# Fitting a nanobody to a dCMP deaminase family protein

This site on a dCMP deaminase family protein mixes strands and loops, with hydrocarbon side chains and tyrosine rings close to charged groups and backbone hydrogen-bonding partners. A nanobody must cover the greasy parts without leaving polar atoms buried and unpaired.

Target sequence: MRSKDPQTQVGSVIVDENHRIVSLGYNGMPRGIDDDNLPWGHGEGLDSKYLYVCHAEFNAVLNVRSGASIEGCTIYSTLFPCNECAKAIIQSGIKEVVYDSDKYADSITTIASKRLFDLAGVKYRQYKGRRPYIQYK

Starting nanobody: EVQLVESGGGLVQPGGSLRLSCAASGGTSRFDIMGWFRQAPGKEREFVAAIFMNVDAYAYADSVKGRFTISADNSKNTAYLQMNSLKPEDTAVYYCAKLNSSGRLDWGQGTLVTVSS

Modelled complex:
């Protein structure tokens, strides 16, 4: 049985400097595991689905097509990346994070993420709405 | 649930052009990703093009690059697929898709594109 947690609706999009979508990622089970067949669903301890779910940012970085580069790209995420996703973002060479919500801003993992980004020179900013398109074409 | 209204399919000669439209209504999503997939008879449904409407970023399948252009009118929550230089192998049912709030795709009912002499 699948959890109805709103956090499962989180998505990430990686975009390059030429306005191309390079990758998409969503919260979900690792490849090859059908989350509709989980015997553990929404239980406690080892039965908690959250122990097994891959985060959207993690999946977006790993879903990059063979031969494609995400060096210098921007990642858009619905939530500020957790500390583990921040490490993946930094290691991939992404230069900017645009987040919609930092509702967990006081959590130690979000604070650690911001510290990691500051130390690595990765910029982050809150998404403020759709941008005018016509200025660059 | 999102409702997707497609239009623009039809019969066209090789080398011709068609413009598909997909208007979305209902549902909400923080990130607006719309796109097109197609399915030829006896084949698996395949990706054609997508647009990230929030920043007007896009992706194309290799088979359509340079011939198809995806665009959007954000005020109408509508995506467009301009298909130029059509070939017989582009014949398929074209499905509009939109990312829903659960991170899954919602699908239109499809519109047939036939490229034939």
């Amino acid at each position: 049985m699948r959890s109805k947690d709103p956090q499962t609706q989180v998505g990430s999009v990686i975009v390059d400097e030429n306005h191309r979508i390079v990758s998409l990622g969503y919260n979900g089970m690792p490849r090859g595991i059908d989350d509709d067949n989980l015997p553990w669903g929404h239980g406690e301890g080892l039965d908690s689905k959250y122990l097994y779910v891959c985060h959207a940012e993690f999946n977006a970085v790993l879903n990059v097509r063979s031969g494609a580069s995400i060096e210098g790209c921007t990642i858009y995420s619905t939530l500020f990346p957790c500390n583990e996703c921040a490490k993946a973002i930094i290691q991939s060479g992404i230069k900017e994070v645009v987040y919609d919500s930092d509702k967990y801003a006081d959590s130690i993992t979000t604070i650690a993420s911001k510290r990691l980004f500051d130390l690595a020179g990765v910029k982050y900013r809150q998404y403020k709405g759709r941008r005018p398109y016509i200025q660059y074409k | 649930e999102v409702q997707l209204v497609e239009s623009g399919g039809g019969l066209v000669q090789p080398g011709g052009s068609l413009r598909l439209s997909c208007a979305a209504s209902g549902g909400t999503s923080r990130f607006d990703i719309m796109g097109w997939f197609r399915q030829a008879p006896g084949k698996e449904r395949e990706f054609v093009a997508a647009i990230f409407m929030n920043v007007d970023a896009y992706a194309y399948a290799d088979s359509v690059k340079g011939r198809f252009t995806i665009s959007a009118d954000n005020s109408k929550n509508t995506a467009y697929l301009q298909m130029n230089s059509l070939k017989p192998e582009d014949t398929a049912v074209y499905y509009c898709a939109k990312l829903n709030s659960s991170g899954r795709l919602d699908w239109g009912q499809g519109t047939l594109v036939t490229v034939s002499s």

Every structure and change in binding here is computed, not measured. Numbering runs sequentially along each chain rather than following an antibody scheme. Each variant is compared with the parent sequence, the best design so far.

## F31I and I33Y

Problem: Should I expect F31I with I33Y to boost binding?

Solution: No, a steep decline is predicted. In the binder's CDR1, Phe31 rests on target Tyr76, Ser77 and Thr78, while Ile33 grazes target Val13, Leu24 and Tyr26. The variant cannot be placed reliably. Losing one ring or crowding in another could be responsible.

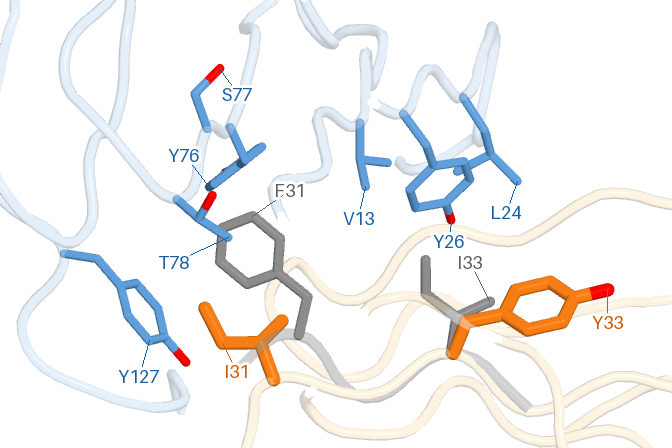
F31I and I33Y laid onto the parent pose near target Tyr76 and Tyr26, with old side chains gray, new ones orange and target residues blue. These views use one predicted model apiece and draw its polar contacts as dashes; the discussion ignores those that don't recur across predictions.

## F52W and Y58F

Problem: What consequence do F52W and Y58F have for binding?

Solution: Predicted binding becomes much weaker, with no dependable pose. In CDR2, Phe52 lies against target Val13, Val15, Ile21 and Tyr76, where tryptophan may fit poorly. Binder Tyr58 pairs with target His19 and Ile21 through backbone atoms, which phenylalanine retains.

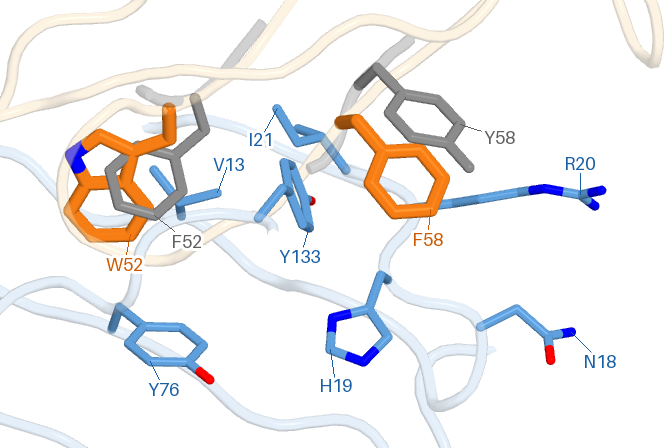
F52W and Y58F near target Val13, His19 and Ile21.

## A57E and S101G

Problem: Can you assess whether A57E with S101G damages binding?

Solution: It does; modelled binding suffers badly, and the pose is uncertain. Binder Ala57 sits against target Val15 and His19, perhaps too tight a spot for a charged glutamate. In CDR3, Ser101 only brushes target Gln9.

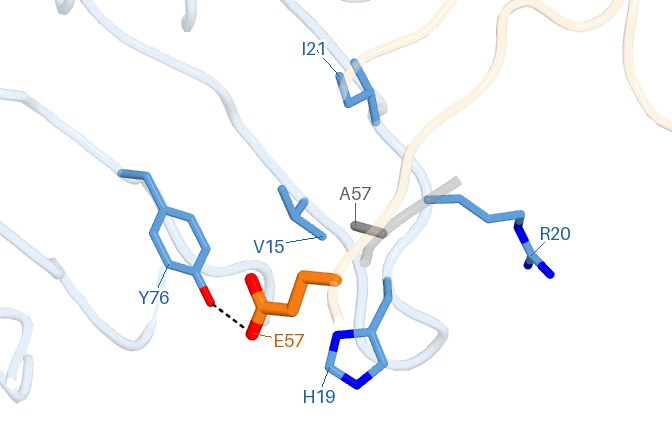
A57E near target Val15 and His19.

## T28I and V55I

Problem: If T28I and V55I were made, would you call the result a stronger or weaker binder?

Solution: Stronger, by prediction, and both edits enter the parent sequence. Binder Val55 touches target Tyr76, and the longer isoleucine also reaches Tyr127, plausibly burying more hydrocarbon. Position 28 has no lasting contact either way. Binder Asn54 loses its packing and side-chain hydrogen bond with target Tyr127, while Arg30 gains packing there and Ser101 pairs backbones with target Gly11.

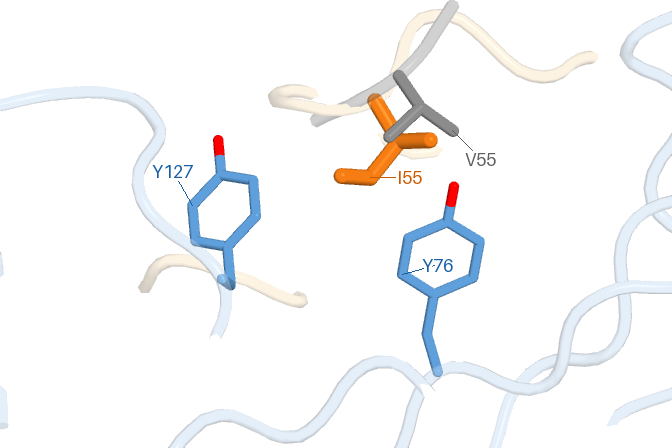
V55I beside target Tyr76 and Tyr127.

## S29F and F31N

Problem: Should I expect S29F with F31N to boost binding?

Solution: No, expect a sharp decline, with no trustworthy pose. Binder Ser29 has no steady partner, but Phe31 covers target Tyr76, Ser77, Thr78, Asp100 and Tyr127. A small, polar asparagine probably cannot replace that broad face.

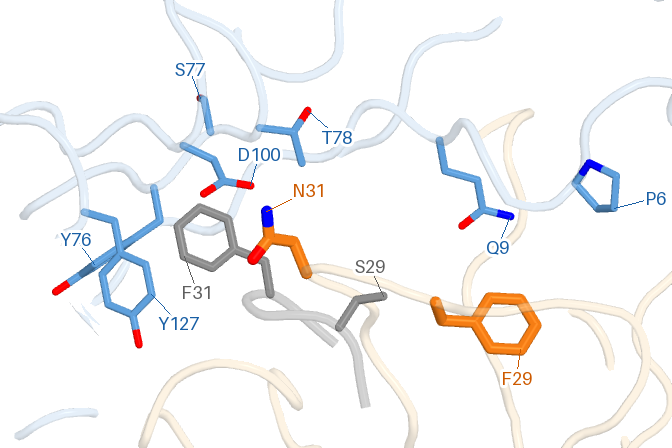
S29F and F31N near target Tyr76, Thr78 and Tyr127.

## R30F and F31L

Problem: How do R30F and F31L affect binding?

Solution: Computed binding becomes far weaker. Binder Arg30 gives up its salt bridge to target Asp100, and Phe30 settles on target Tyr76, Thr78, Asp100 and Tyr127. Leu31 moves toward target Gly11 and Ser12. As the pose shifts, binder Phe52 leaves target Val15 and Tyr76, a loss that may outweigh the new contacts.

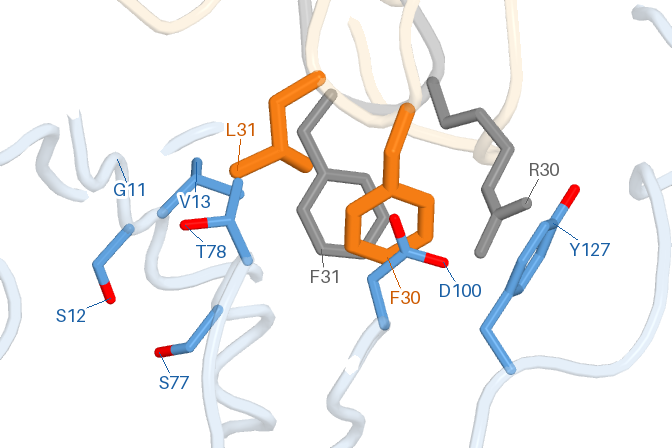
R30F and F31L near target Gly11, Thr78 and Asp100.

## R30L and I55Y

Problem: Do R30L and I55Y damage binding?

Solution: They do; predicted binding suffers heavily, and no convincing pose emerges. Leucine cannot keep binder Arg30's salt bridge to target Asp100, and tyrosine may be too bulky where Ile55 meets target Tyr76 and Tyr127.

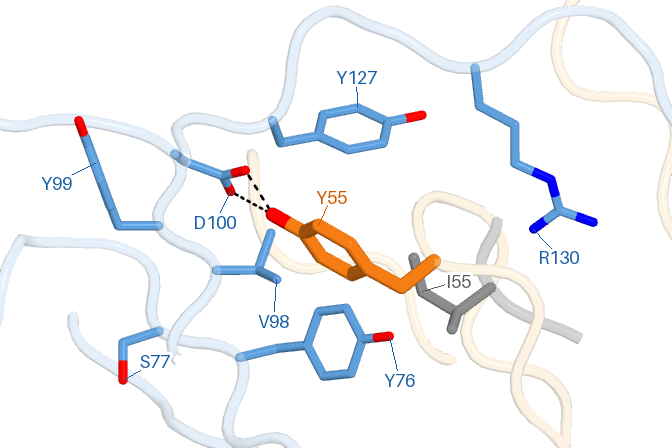
I55Y near target Tyr76 and Tyr127.

## R30F and N54L

Problem: Would R30F with N54L make a stronger or weaker binder?

Solution: Stronger, the modelling says, and both edits join the parent sequence. The pose shifts, and binder Phe30 trades the salt bridge for a broad seat on target Tyr76, Ser77, Thr78, Tyr99, Asp100, Tyr127 and Pro132. Binder Phe31 moves to target Gly11, Ser12 and Val13. Leu54 lies against target Tyr127, where Asn54 made a backbone hydrogen bond. Since R30F fares poorly alongside F31L, its value seems to depend on keeping Phe31, adding Leu54, or both.

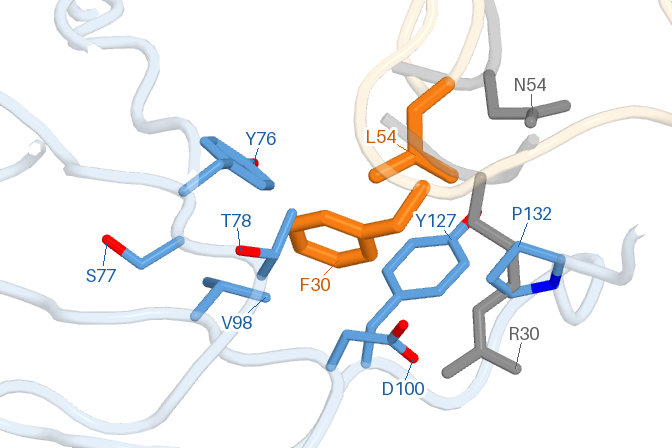
R30F and N54L near target Tyr76, Tyr127 and Pro132.

## F31Y and G103T

Problem: Should I expect F31Y with G103T to boost binding?

Solution: No, a large decline is likely. Binder Tyr31 keeps target Gly11 but exchanges Ser12 and Val13 for Tyr26 and a hydrogen bond to the Gln9 backbone. Binder Ser101 loses its own bond to that backbone, suggesting competition. In CDR3, Gly103 skims target Tyr26, whereas Thr103 meets Met1.

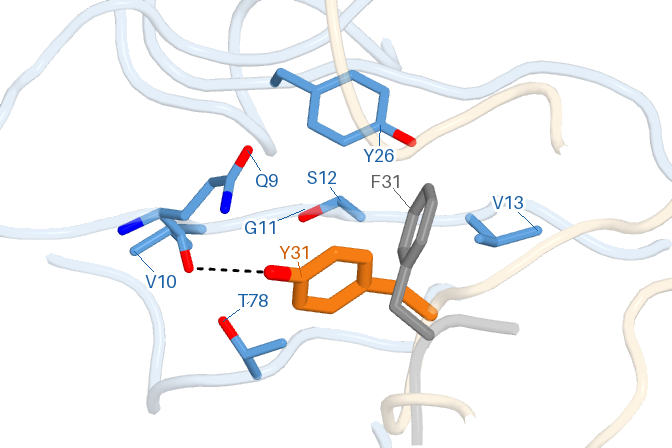
F31Y near target Gln9, Gly11 and Tyr26.

## I28M and F30H

Problem: What consequence do I28M and F30H have?

Solution: Predicted binding becomes weaker. Binder Met28 lacks the backbone pairing that Ile28 now makes with target Tyr133. His30 hydrogen-bonds to target Asp100 but keeps only Pro132 as a packing partner, and binder Phe31 returns to its earlier patch. The polar bond apparently does not repay these losses.

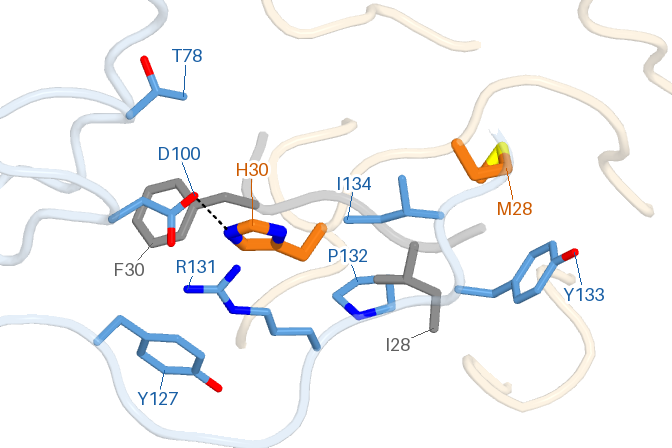
I28M and F30H near target Asp100, Pro132 and Tyr133.

## L54R and I55F

Problem: Can you assess whether L54R with I55F damages binding?

Solution: It does; computed binding suffers. Binder position 54 loses packing on target Tyr127 and brings a positive charge near target Arg130, probably causing repulsion. Phe55 touches target Tyr76 and Tyr127 but lacks Ile55's current contact with Val15 and backbone hydrogen bond to His19.

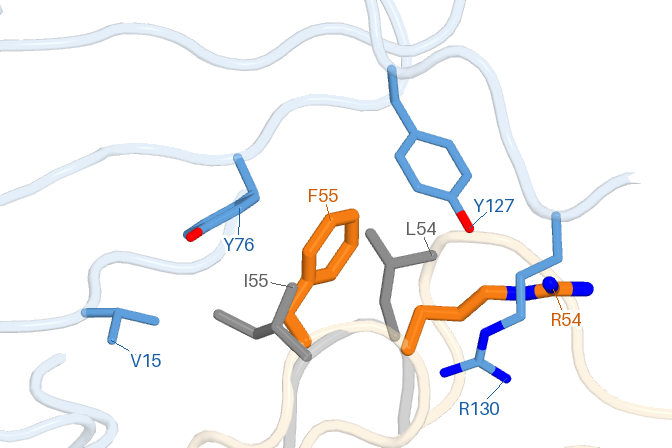
L54R and I55F near target Tyr76, Tyr127 and Arg130.

## F31P and F52H

Problem: If F31P and F52H were made, would the binder be stronger or weaker?

Solution: Much weaker, by prediction, with no credible pose. Proline removes the binder ring covering target Gly11, Ser12 and Val13 and constrains CDR1. Histidine brings polarity to where Phe52 meets target Val13, Ile21 and Tyr76. Either could be costly.

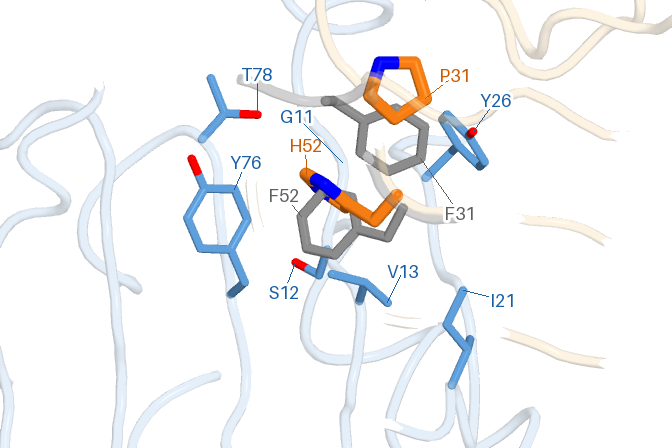
F31P and F52H near target Val13, Ile21 and Tyr76.

## F52W and L54D

Problem: Should I expect F52W with L54D to boost binding?

Solution: No, expect a marked decline. Binder Trp52 touches target Val15 in place of Ile21. Asp54 swaps packing on target Tyr127 for hydrogen bonds to it and to the Arg130 backbone. The pose shifts and the binder's Phe30, Ile33 and Ile55 lose contacts, suggesting a poorer overall fit.

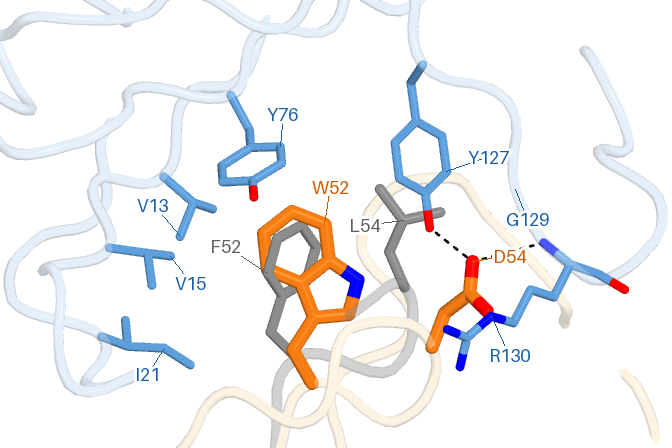
F52W and L54D near target Val13, Tyr127 and Arg130.

## L54G and Y58T

Problem: What do L54G and Y58T do to binding?

Solution: Modelled binding becomes weaker. Binder Gly54 has no side chain to lay on target Tyr127. Thr58 keeps the backbone pairing but loses the tyrosine's packing on target His19 and Arg20 and its hydrogen bond to the Asn18 backbone. The pose shifts, loosening binder Phe30, so reduced coverage is a plausible cause.

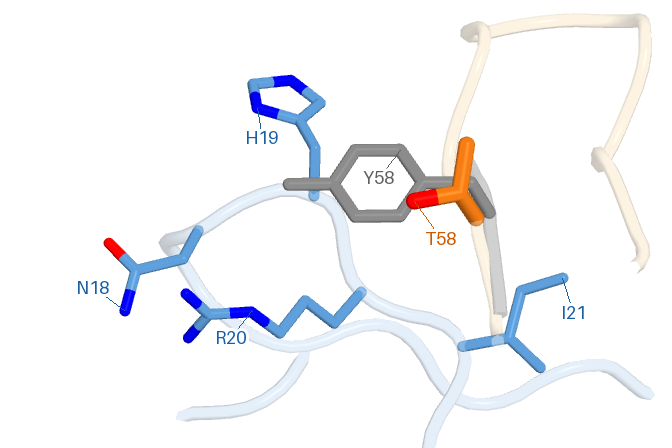
Y58T near target Asn18, His19, Arg20 and Ile21.

## F31Y and L54V

Problem: Do F31Y and L54V damage binding?

Solution: They do; predicted binding suffers. Binder Tyr31 keeps phenylalanine's partners, adds target Tyr26 and Thr78, and hydrogen-bonds to the target Ser12 backbone. Val54 still touches target Tyr127. These contacts do not explain the decline.

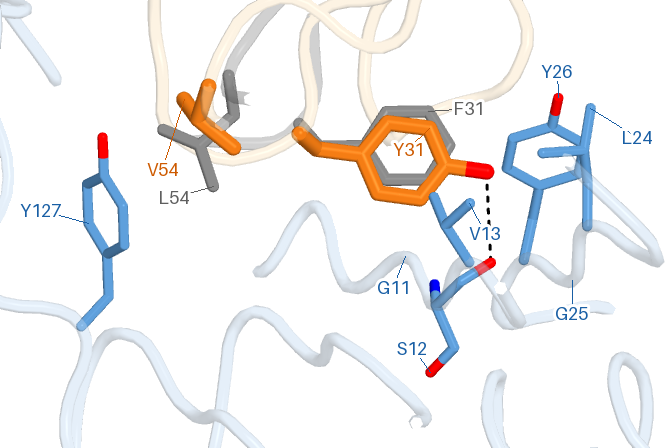
F31Y and L54V near target Ser12, Tyr26 and Tyr127.

## G27N and I55G

Problem: Would G27N with I55G make a stronger or weaker binder?

Solution: Weaker, as modelled. Binder Asn27 loses glycine's faint contact with target Tyr133 and Gln135. Gly55 leaves target Val15 and scarcely reaches Tyr76, probably opening a gap, while binder Asp56 takes over the backbone hydrogen bond to target His19.

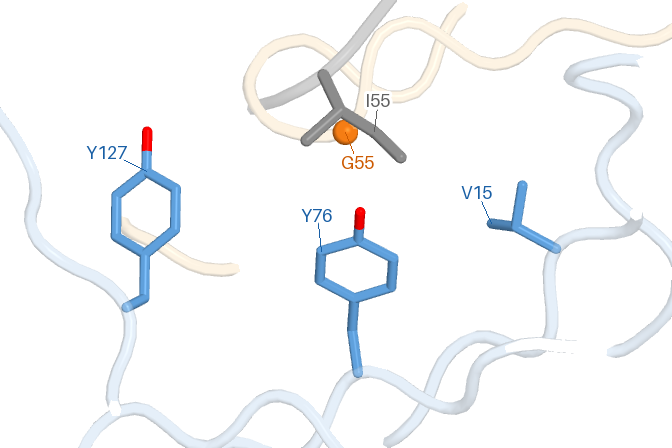
I55G near target Val15 and Tyr76.

## The resulting design

The best design overall carries T28I, R30F, N54L and V55I. It is predicted to bind better than the starting nanobody, with moderate confidence in the interface.

Final nanobody: EVQLVESGGGLVQPGGSLRLSCAASGGISFFDIMGWFRQAPGKEREFVAAIFMLIDAYAYADSVKGRFTISADNSKNTAYLQMNSLKPEDTAVYYCAKLNSSGRLDWGQGTLVTVSS

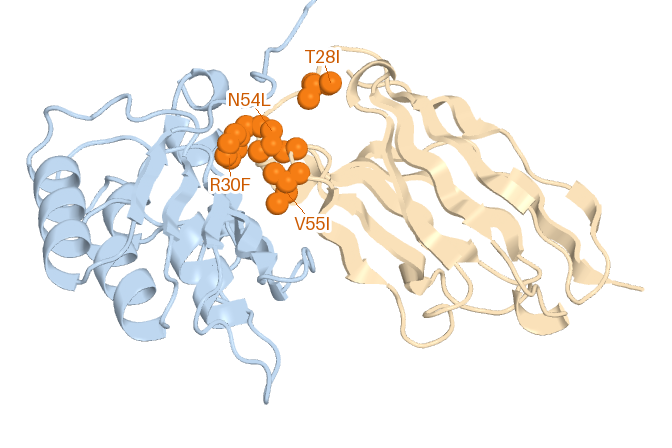
The whole final complex, with the target pale blue, the binder pale orange and side chains that differ from the start as orange spheres.

## What this target wants

The predictions favor a largely hydrophobic face built from CDR1 and CDR2, though paired edits leave individual contributions uncertain. Three binder phenylalanines carry it: Phe30 on the target patch around Tyr76, Tyr127 and Pro132, Phe31 over target Gly11, Ser12 and Val13, and Phe52 against target Val13, Ile21 and Tyr76.

Around them, the models prefer leucine at binder position 54 for target Tyr127, isoleucine at 55 for target Val15 and Tyr76, and a small alanine at 57. Binder Tyr58 adds packing and backbone pairing along the target's His19 loop, while Ile28 and Ser101 hydrogen-bond to the backbones of target Tyr133 and Gln9.

The predictions argue against replacing binder Phe31 or Phe52, putting a charge at 54 or 57, shortening Leu54, or placing a ring or glycine at 55. Extra hydrogen bonds alone do not ensure better predicted binding.